Engineer: Which surface of the target does the binder cover? The target is a four helix bundle protein from the Patescibacteria group, possibly a single domain of it, and the design is an 81-residue minibinder.

Target: MFRFEELIVYQDALDLIDSVYNYTRKWPREELFGLTDQFKRASVSIALNIAEGTSRGTKEFLHFLDLARGSCYECVAVITIAKRRQLIDEKEFLECSEQIEKIARKISALKKSLRSTMNDERSTINHKL

Starting design: SDEEKKRLLAEAKAALARARAKHKARVDADGGGDEDKKRHKFTKEMLDAYQEIIDKFEKNPNVDEDDIEGAIRSIIRFGAQ

This is the structural model for those sequences.
Amino acid sequence: MFRFEELIVYQDALDLIDSVYNYTRKWPREELFGLTDQFKRASVSIALNIAEGTSRGTKEFLHFLDLARGSCYECVAVITIAKRRQLIDEKEFLECSEQIEKIARKISALKKSLRSTMNDERSTINHKL
Amino acid sequence: SDEEKKRLLAEAKAALARARAKHKARVDADGGGDEDKKRHKFTKEMLDAYQEIIDKFEKNPNVDEDDIEGAIRSIIRFGAQ
């Protein structure tokens, strides 16, 4: 099992991908190479950036988490359009928004934890020197 | 801090303005084919959705810096496409 598979936020990102594929399954084919493609790519990007970050040092992990959070906002932009085009209803919009917001909050919490670890490691090293 | 949020909001607006300028230049350069028009319409819709997100940030005093930074990164990446 890869390290990133143990992260709850990675599992939440996989669940969002499943939701995106379910929502877009019924969308008109004319959306396929526009809104549908953008939504799927943005949702997958969240998971991929989280996974990539776990293979890096802490500073680079923070950068990949920033990229993942950016992909969350791309998903928000997409569902804003989808609601205006009536491709999703108000209930679906609120449910998907909550899914994305949960991921975004967990990314922020992970970033804060990583920053605390970096500060503790620097303080420990300086003290022992 | 409120000052850092103001700076980040200004950065988000600047990023969106740059993306809109790049879109306009691409529209002006394209020949007006049906596929080009569809792509330009979609690009405009995405930029307008980002504007709505920024407007909501300005109205919500509880938005944090990570929210604004995330939107900035999303706008920059979308504009680079």
């Amino acid at each position: 099992m890869f390290r990133f598979e143990e992260l709850i936020v990675y599992q939440d990102a996989l669940d969002l991908i499943d939701s995106v594929y379910n929502y877009t399954r019924k969308w008109p084919r004319e959306e396929l190479f526009g809104l549908t493609d953008q939504f799927k790519r943005a949702s997958v990007s969240i998971a991929l950036n989280i996974a990539e970050g776990t293979s890096r040092g802490t500073k680079e992990f923070l950068h990949f988490l920033d990229l993942a959070r950016g992909s969350c906002y791309e998903c928000v932009a997409v569902i804003t359009i989808a609601k205006r085009r009536q491709l999703i209803d108000e209930k679906e919009f609120l449910e998907c928004s909550e899914q994305i917001e949960k991921i975004a909050r967990k990314i922020s919490a992970l970033k804060k934890s990583l920053r605390s670890t970096m500060n503790d490691e620097r303080s420990t090293i300086n003290h022992k020197l | 801090s409120d000052e850092e949020k103001k700076r980040l909001l200004a950065e988000a607006k600047a990023a969106l303005a740059r993306a809109r300028a790049k879109h306009k230049a691409r529209v002006d350069a394209d020949g007006g084919g049906d596929e080009d028009k569809k792509r330009h319409k979609f690009t405009k819709e995405m930029l307008d959705a980002y504007q709505e997100i920024i407007d909501k940030f300005e109205k919500n005093p509880n938005v944090d810096e990570d929210d604004i930074e995330g939107a900035i990164r999303s706008i920059i990446r979308f504009g680079a496409q």

Analyst: Mostly one helical face, with target Y73, V76, A77 and I81 in the middle and charged residues around them. The binder's second and third helices lie across it. All structures and binding changes here are computed predictions, unconfirmed by measurement. Each replacement is made on the template, the best design so far.

Engineer: Binder Y50, in helix 2, rests against target A77. Does Y50M enhance predicted affinity?

Analyst: No, it is greatly diminished, and no reliable bound arrangement emerges. The flat ring may give support that flexible methionine cannot.

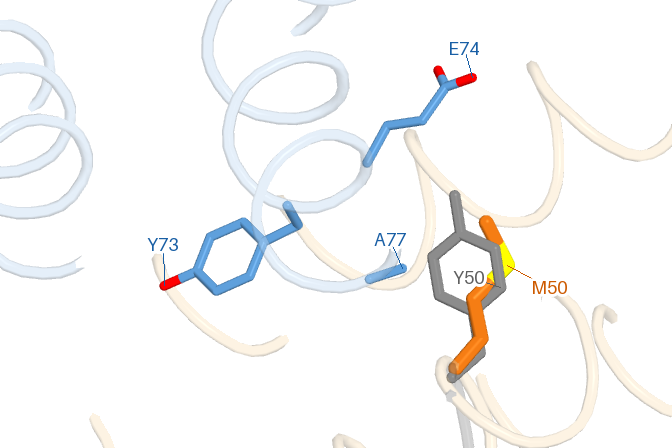
Binder Y50M near target Y73, E74 and A77, with the old side chain gray, the new one orange and target residues blue. Throughout, dashed lines are the polar contacts of just the one model drawn; only those that persist from model to model count as bonds in the text.

Engineer: Binder R77, in helix 3, hydrogen-bonds to target S71 and forms a salt bridge with E74. Is predicted binding stronger or weaker with R77H?

Analyst: Neither; about equal, so the template stays. Histidine only grazes target E74, which suggests that arginine's polar contacts bring little net benefit.

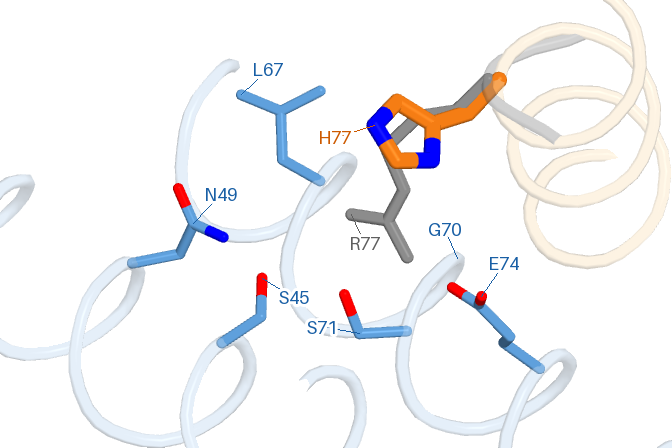
Binder R77H near target L67, S71 and E74.

Engineer: Binder F42, in helix 2, lies against target G34, L35 and Q38. Does modelled binding go down after F42N?

Analyst: Yes, sharply, and the binder's placement becomes uncertain. This patch probably needs hydrophobic cover that polar asparagine lacks.

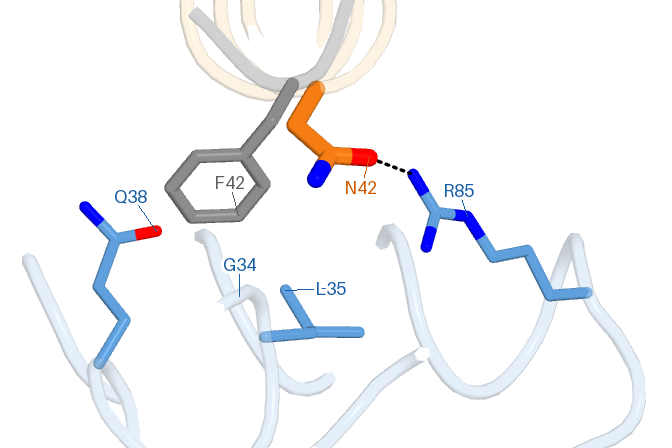
Binder F42N near target G34, L35 and Q38.

Engineer: Binder G70, in helix 3, just brushes target R69, G70 and Y73. Does G70L improve predicted affinity?

Analyst: No, it falls steeply, with no dependable model of the complex. Leucine may be too bulky where the helices run so close.

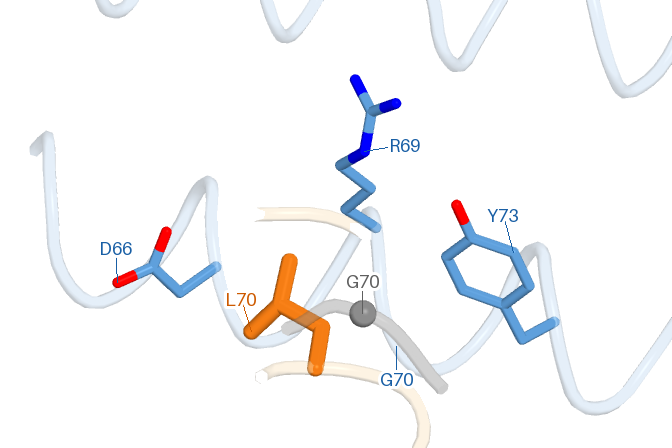
Binder G70L near target D66, R69, G70 and Y73.

Engineer: At that same lightly touching glycine, is G70S expected to bind more strongly or more weakly?

Analyst: More strongly, and it becomes the template. Serine sits against target R69 and Y73 and hydrogen-bonds to R69, probably adding a polar anchor without crowding. Elsewhere, binder Q81 gains a hydrogen bond to target Q38, while binder D66 stops packing against target R69.

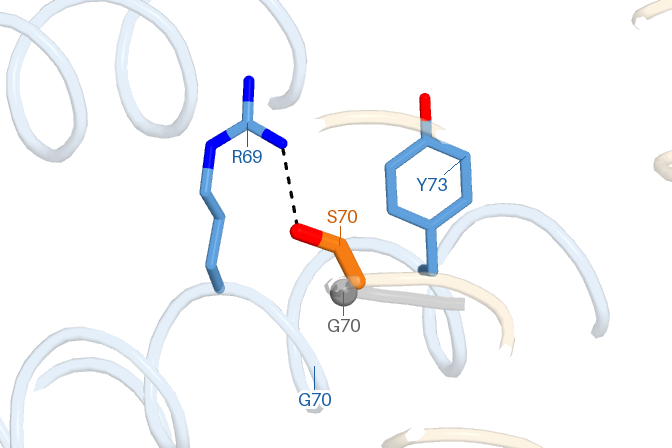
Binder G70S near target R69, G70 and Y73.

Engineer: In this template, binder R77 pairs with target E74. Does R77M lower predicted binding?

Analyst: No, it goes up, and M77 is carried forward. Methionine has no persistent target contact, binder R73 gains packing against target L67, and binder Q81 loses its new hydrogen bond. These contacts don't clearly explain the gain.

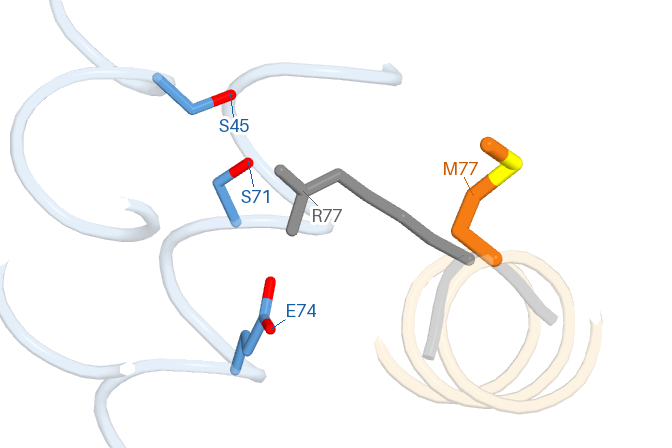
Binder R77M near target S45, S71 and E74.

Engineer: Binder K37, in helix 2, makes no lasting contact with the target. Does K37E enhance computed affinity?

Analyst: No, it is comparable, and K37 stays. Glutamate finds no partner either, so the charge is probably too distant to matter.

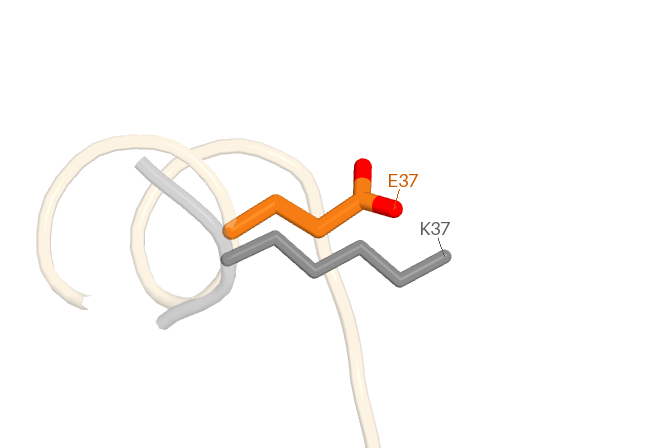
Binder K37E, with no target residue close enough to draw.

Engineer: Binder F42 still covers target G34, L35 and Q38. Stronger or weaker predicted binding with F42L?

Analyst: Stronger, so L42 joins the template. Leucine keeps only the G34 contact, but binder M46 now reaches target Q38, and binder M77 reaches target L67. A smaller side chain that remains hydrophobic may let both helices settle closer.

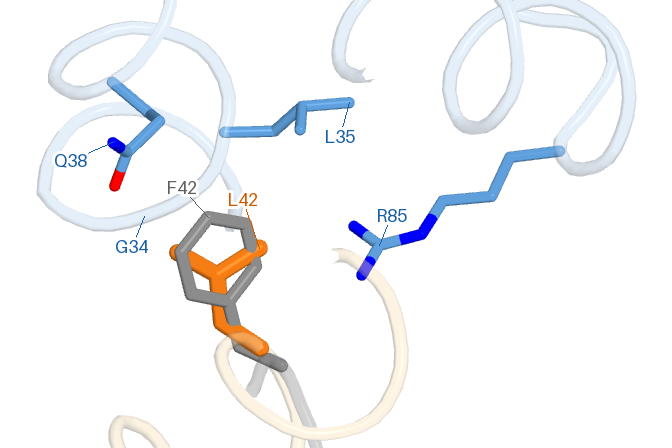
Binder F42L near target G34, L35 and Q38.

Engineer: Binder I53, in helix 2, nestles against target Y73, V76 and A77. Does modelled binding drop with I53A?

Analyst: Yes, a great deal. Alanine touches only Y73, and among other shifts, binder D67 loses its hydrogen bond to that tyrosine. Trimming isoleucine probably leaves a hollow in the hydrophobic center.

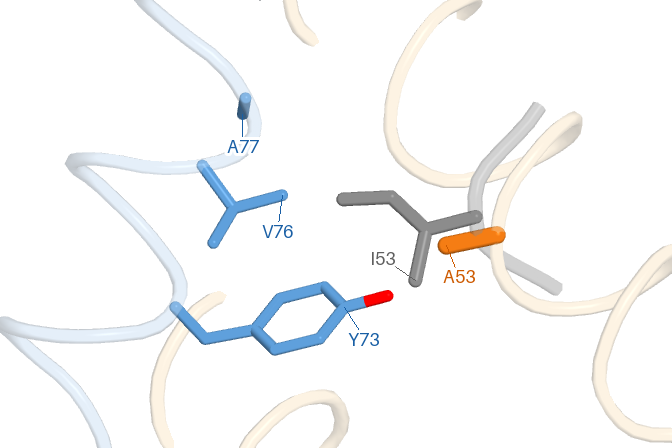
Binder I53A near target Y73, V76 and A77.

Engineer: Binder R73, in helix 3, lies along target D66 and G70 and forms a salt bridge with that aspartate. Does R73A raise predicted affinity?

Analyst: No, it is much diminished. Alanine holds no target contact, and binder M77 leaves target L67. Both arginine's charge and its reach likely matter.

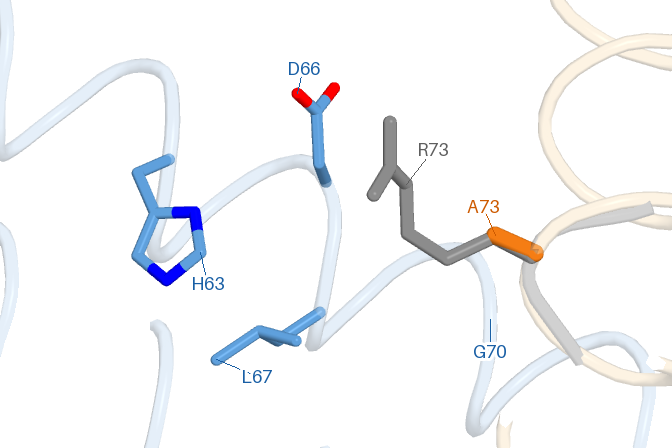
Binder R73A near target H63, D66, L67 and G70.

Engineer: Binder S74, in helix 3, hydrogen-bonds to the backbone of target G70 and E74 and touches G70 and Y73. Is computed binding stronger or weaker with S74Q?

Analyst: Weaker. Glutamine rests on target G70 and E74 without those bonds, and binder A71 loses contact with target Y73. The longer side chain seems poorly suited to this narrow gap.

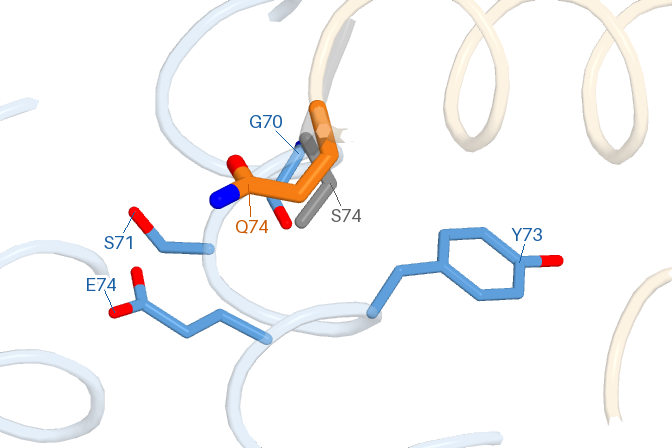
Binder S74Q near target G70, S71, Y73 and E74.

Engineer: Binder E52, in helix 2, forms a salt bridge with target R84. Does predicted binding go down after E52K?

Analyst: No, it stays level, and the template keeps E52. Lysine puts a like charge near target R84, but water may screen it at this edge of the interface.

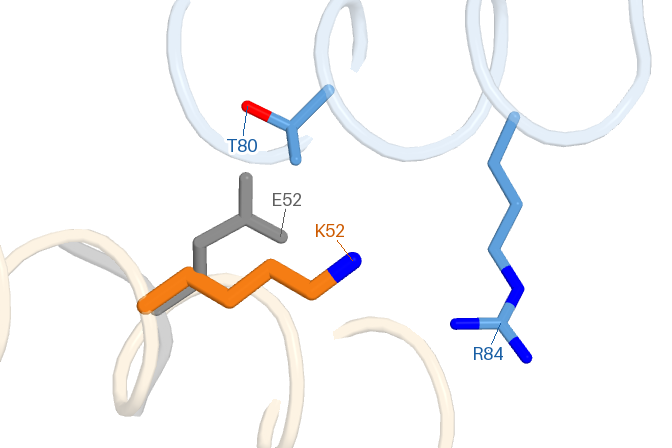
Binder E52K near target T80 and R84.

Engineer: Binder S70 touches target R69 and Y73, hydrogen-bonding to R69. Does S70A enhance modelled affinity?

Analyst: No, it is diminished. Alanine touches both residues but cannot form the bond, which suggests that the hydroxyl matters as well as small size. Binder A49 and M77 also lose a contact with the target.

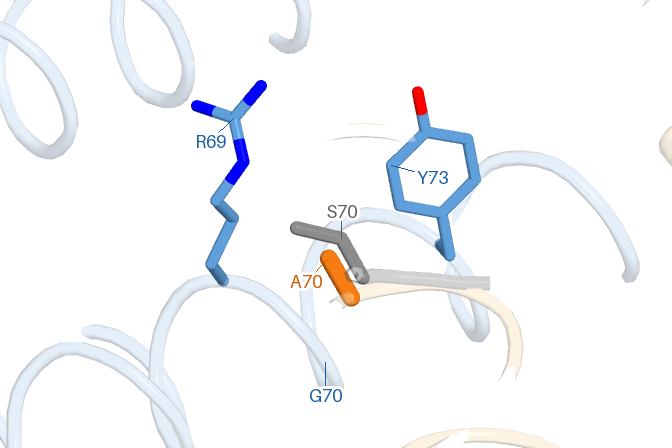
Binder S70A near target R69, G70 and Y73.

Engineer: Binder A49, in helix 2, meets target A77, T80 and I81. Is A49I predicted to strengthen or weaken binding?

Analyst: Neither, so A49 stays. Isoleucine meets the same residues, and changes elsewhere may cancel out: binder L42, F78 and Q81 gain target contacts, while binder M46, Y50 and I53 lose some.

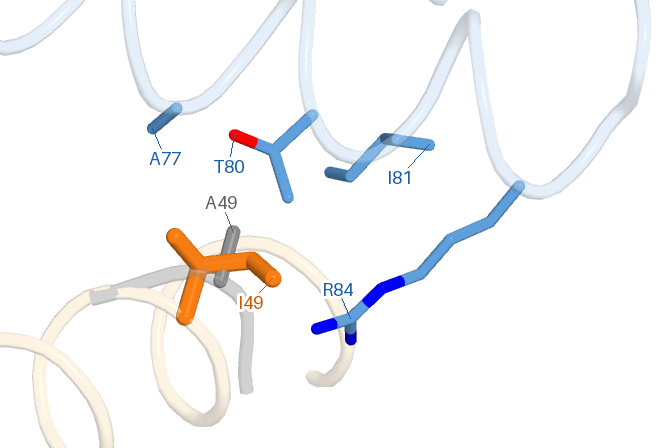
Binder A49I near target A77, T80 and I81.

Engineer: Binder D67, in helix 3, forms a salt bridge with target R69 and a hydrogen bond with Y73. Does expected binding fall with D67F?

Analyst: Yes, by a wide margin. Phenylalanine spreads over target R69, Y73, A104 and R105, but that packing apparently cannot make up for the lost polar bonds.

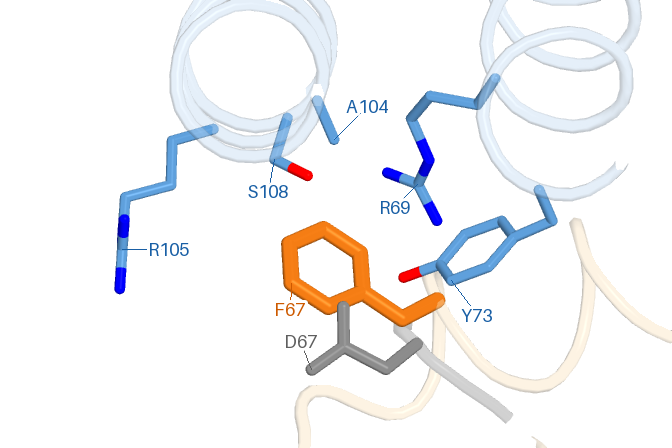
Binder D67F near target R69, Y73, A104 and R105.

Engineer: Binder S70 bonds to target R69 and leans on Y73. Does S70W improve predicted affinity?

Analyst: No, it is far lower, and the binder cannot be placed with confidence. Like leucine, tryptophan probably overfills the space, and it also removes the hydroxyl.

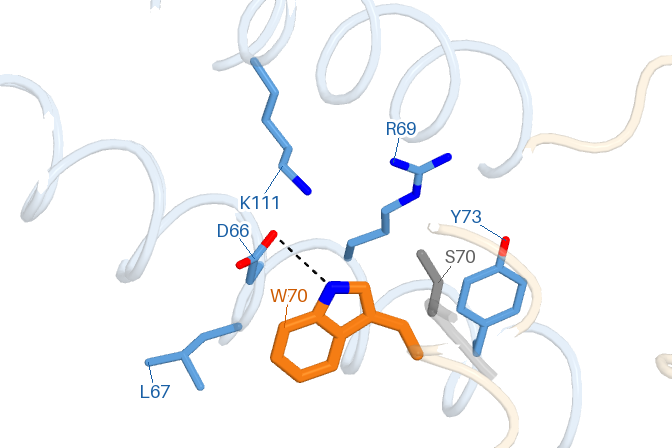
Binder S70W near target D66, L67, R69 and Y73.

Engineer: Which design comes out best overall?

Analyst: The one carrying G70S, R77M and F42L. Its interface is modelled with confidence, and it is predicted to bind far better than the starting design.

Its sequence: SDEEKKRLLAEAKAALARARAKHKARVDADGGGDEDKKRHKLTKEMLDAYQEIIDKFEKNPNVDEDDIESAIRSIIMFGAQ

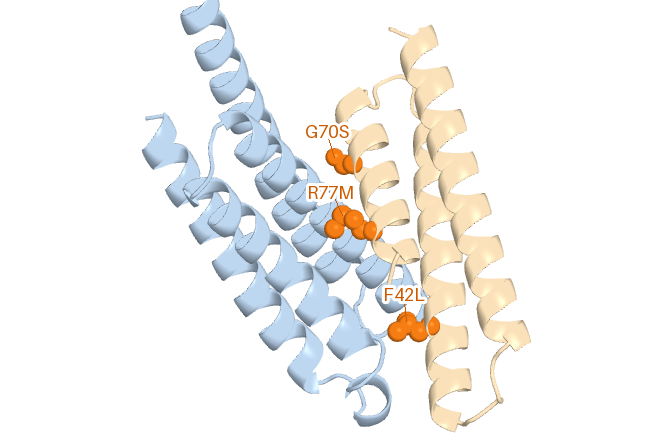
The final complex, with the target pale blue, the binder pale orange and the side chains changed by F42L, G70S and R77M as orange spheres.

Engineer: What does this target want from a binder?

Analyst: On binder helix 2, the predictions favor hydrophobic cover: I53 against target Y73, V76 and A77, the Y50 ring beside target A77, and leucine at 42 over target G34.

On helix 3, they favor small hydroxyl side chains at 70 and 74, bonding to target R69 and the target backbone respectively. They also favor two charge pairs, binder D67 with target R69 and binder R73 with target D66. Methionine is preferred to arginine at binder 77, for unclear reasons, while binder positions 37, 49 and 52 tolerate the replacements tried.

The predictions disfavor bulk at binder 70, a longer side chain at 74, polar asparagine at 42, a shortened 53, methionine in place of the ring at 50, and the loss of either charge pair.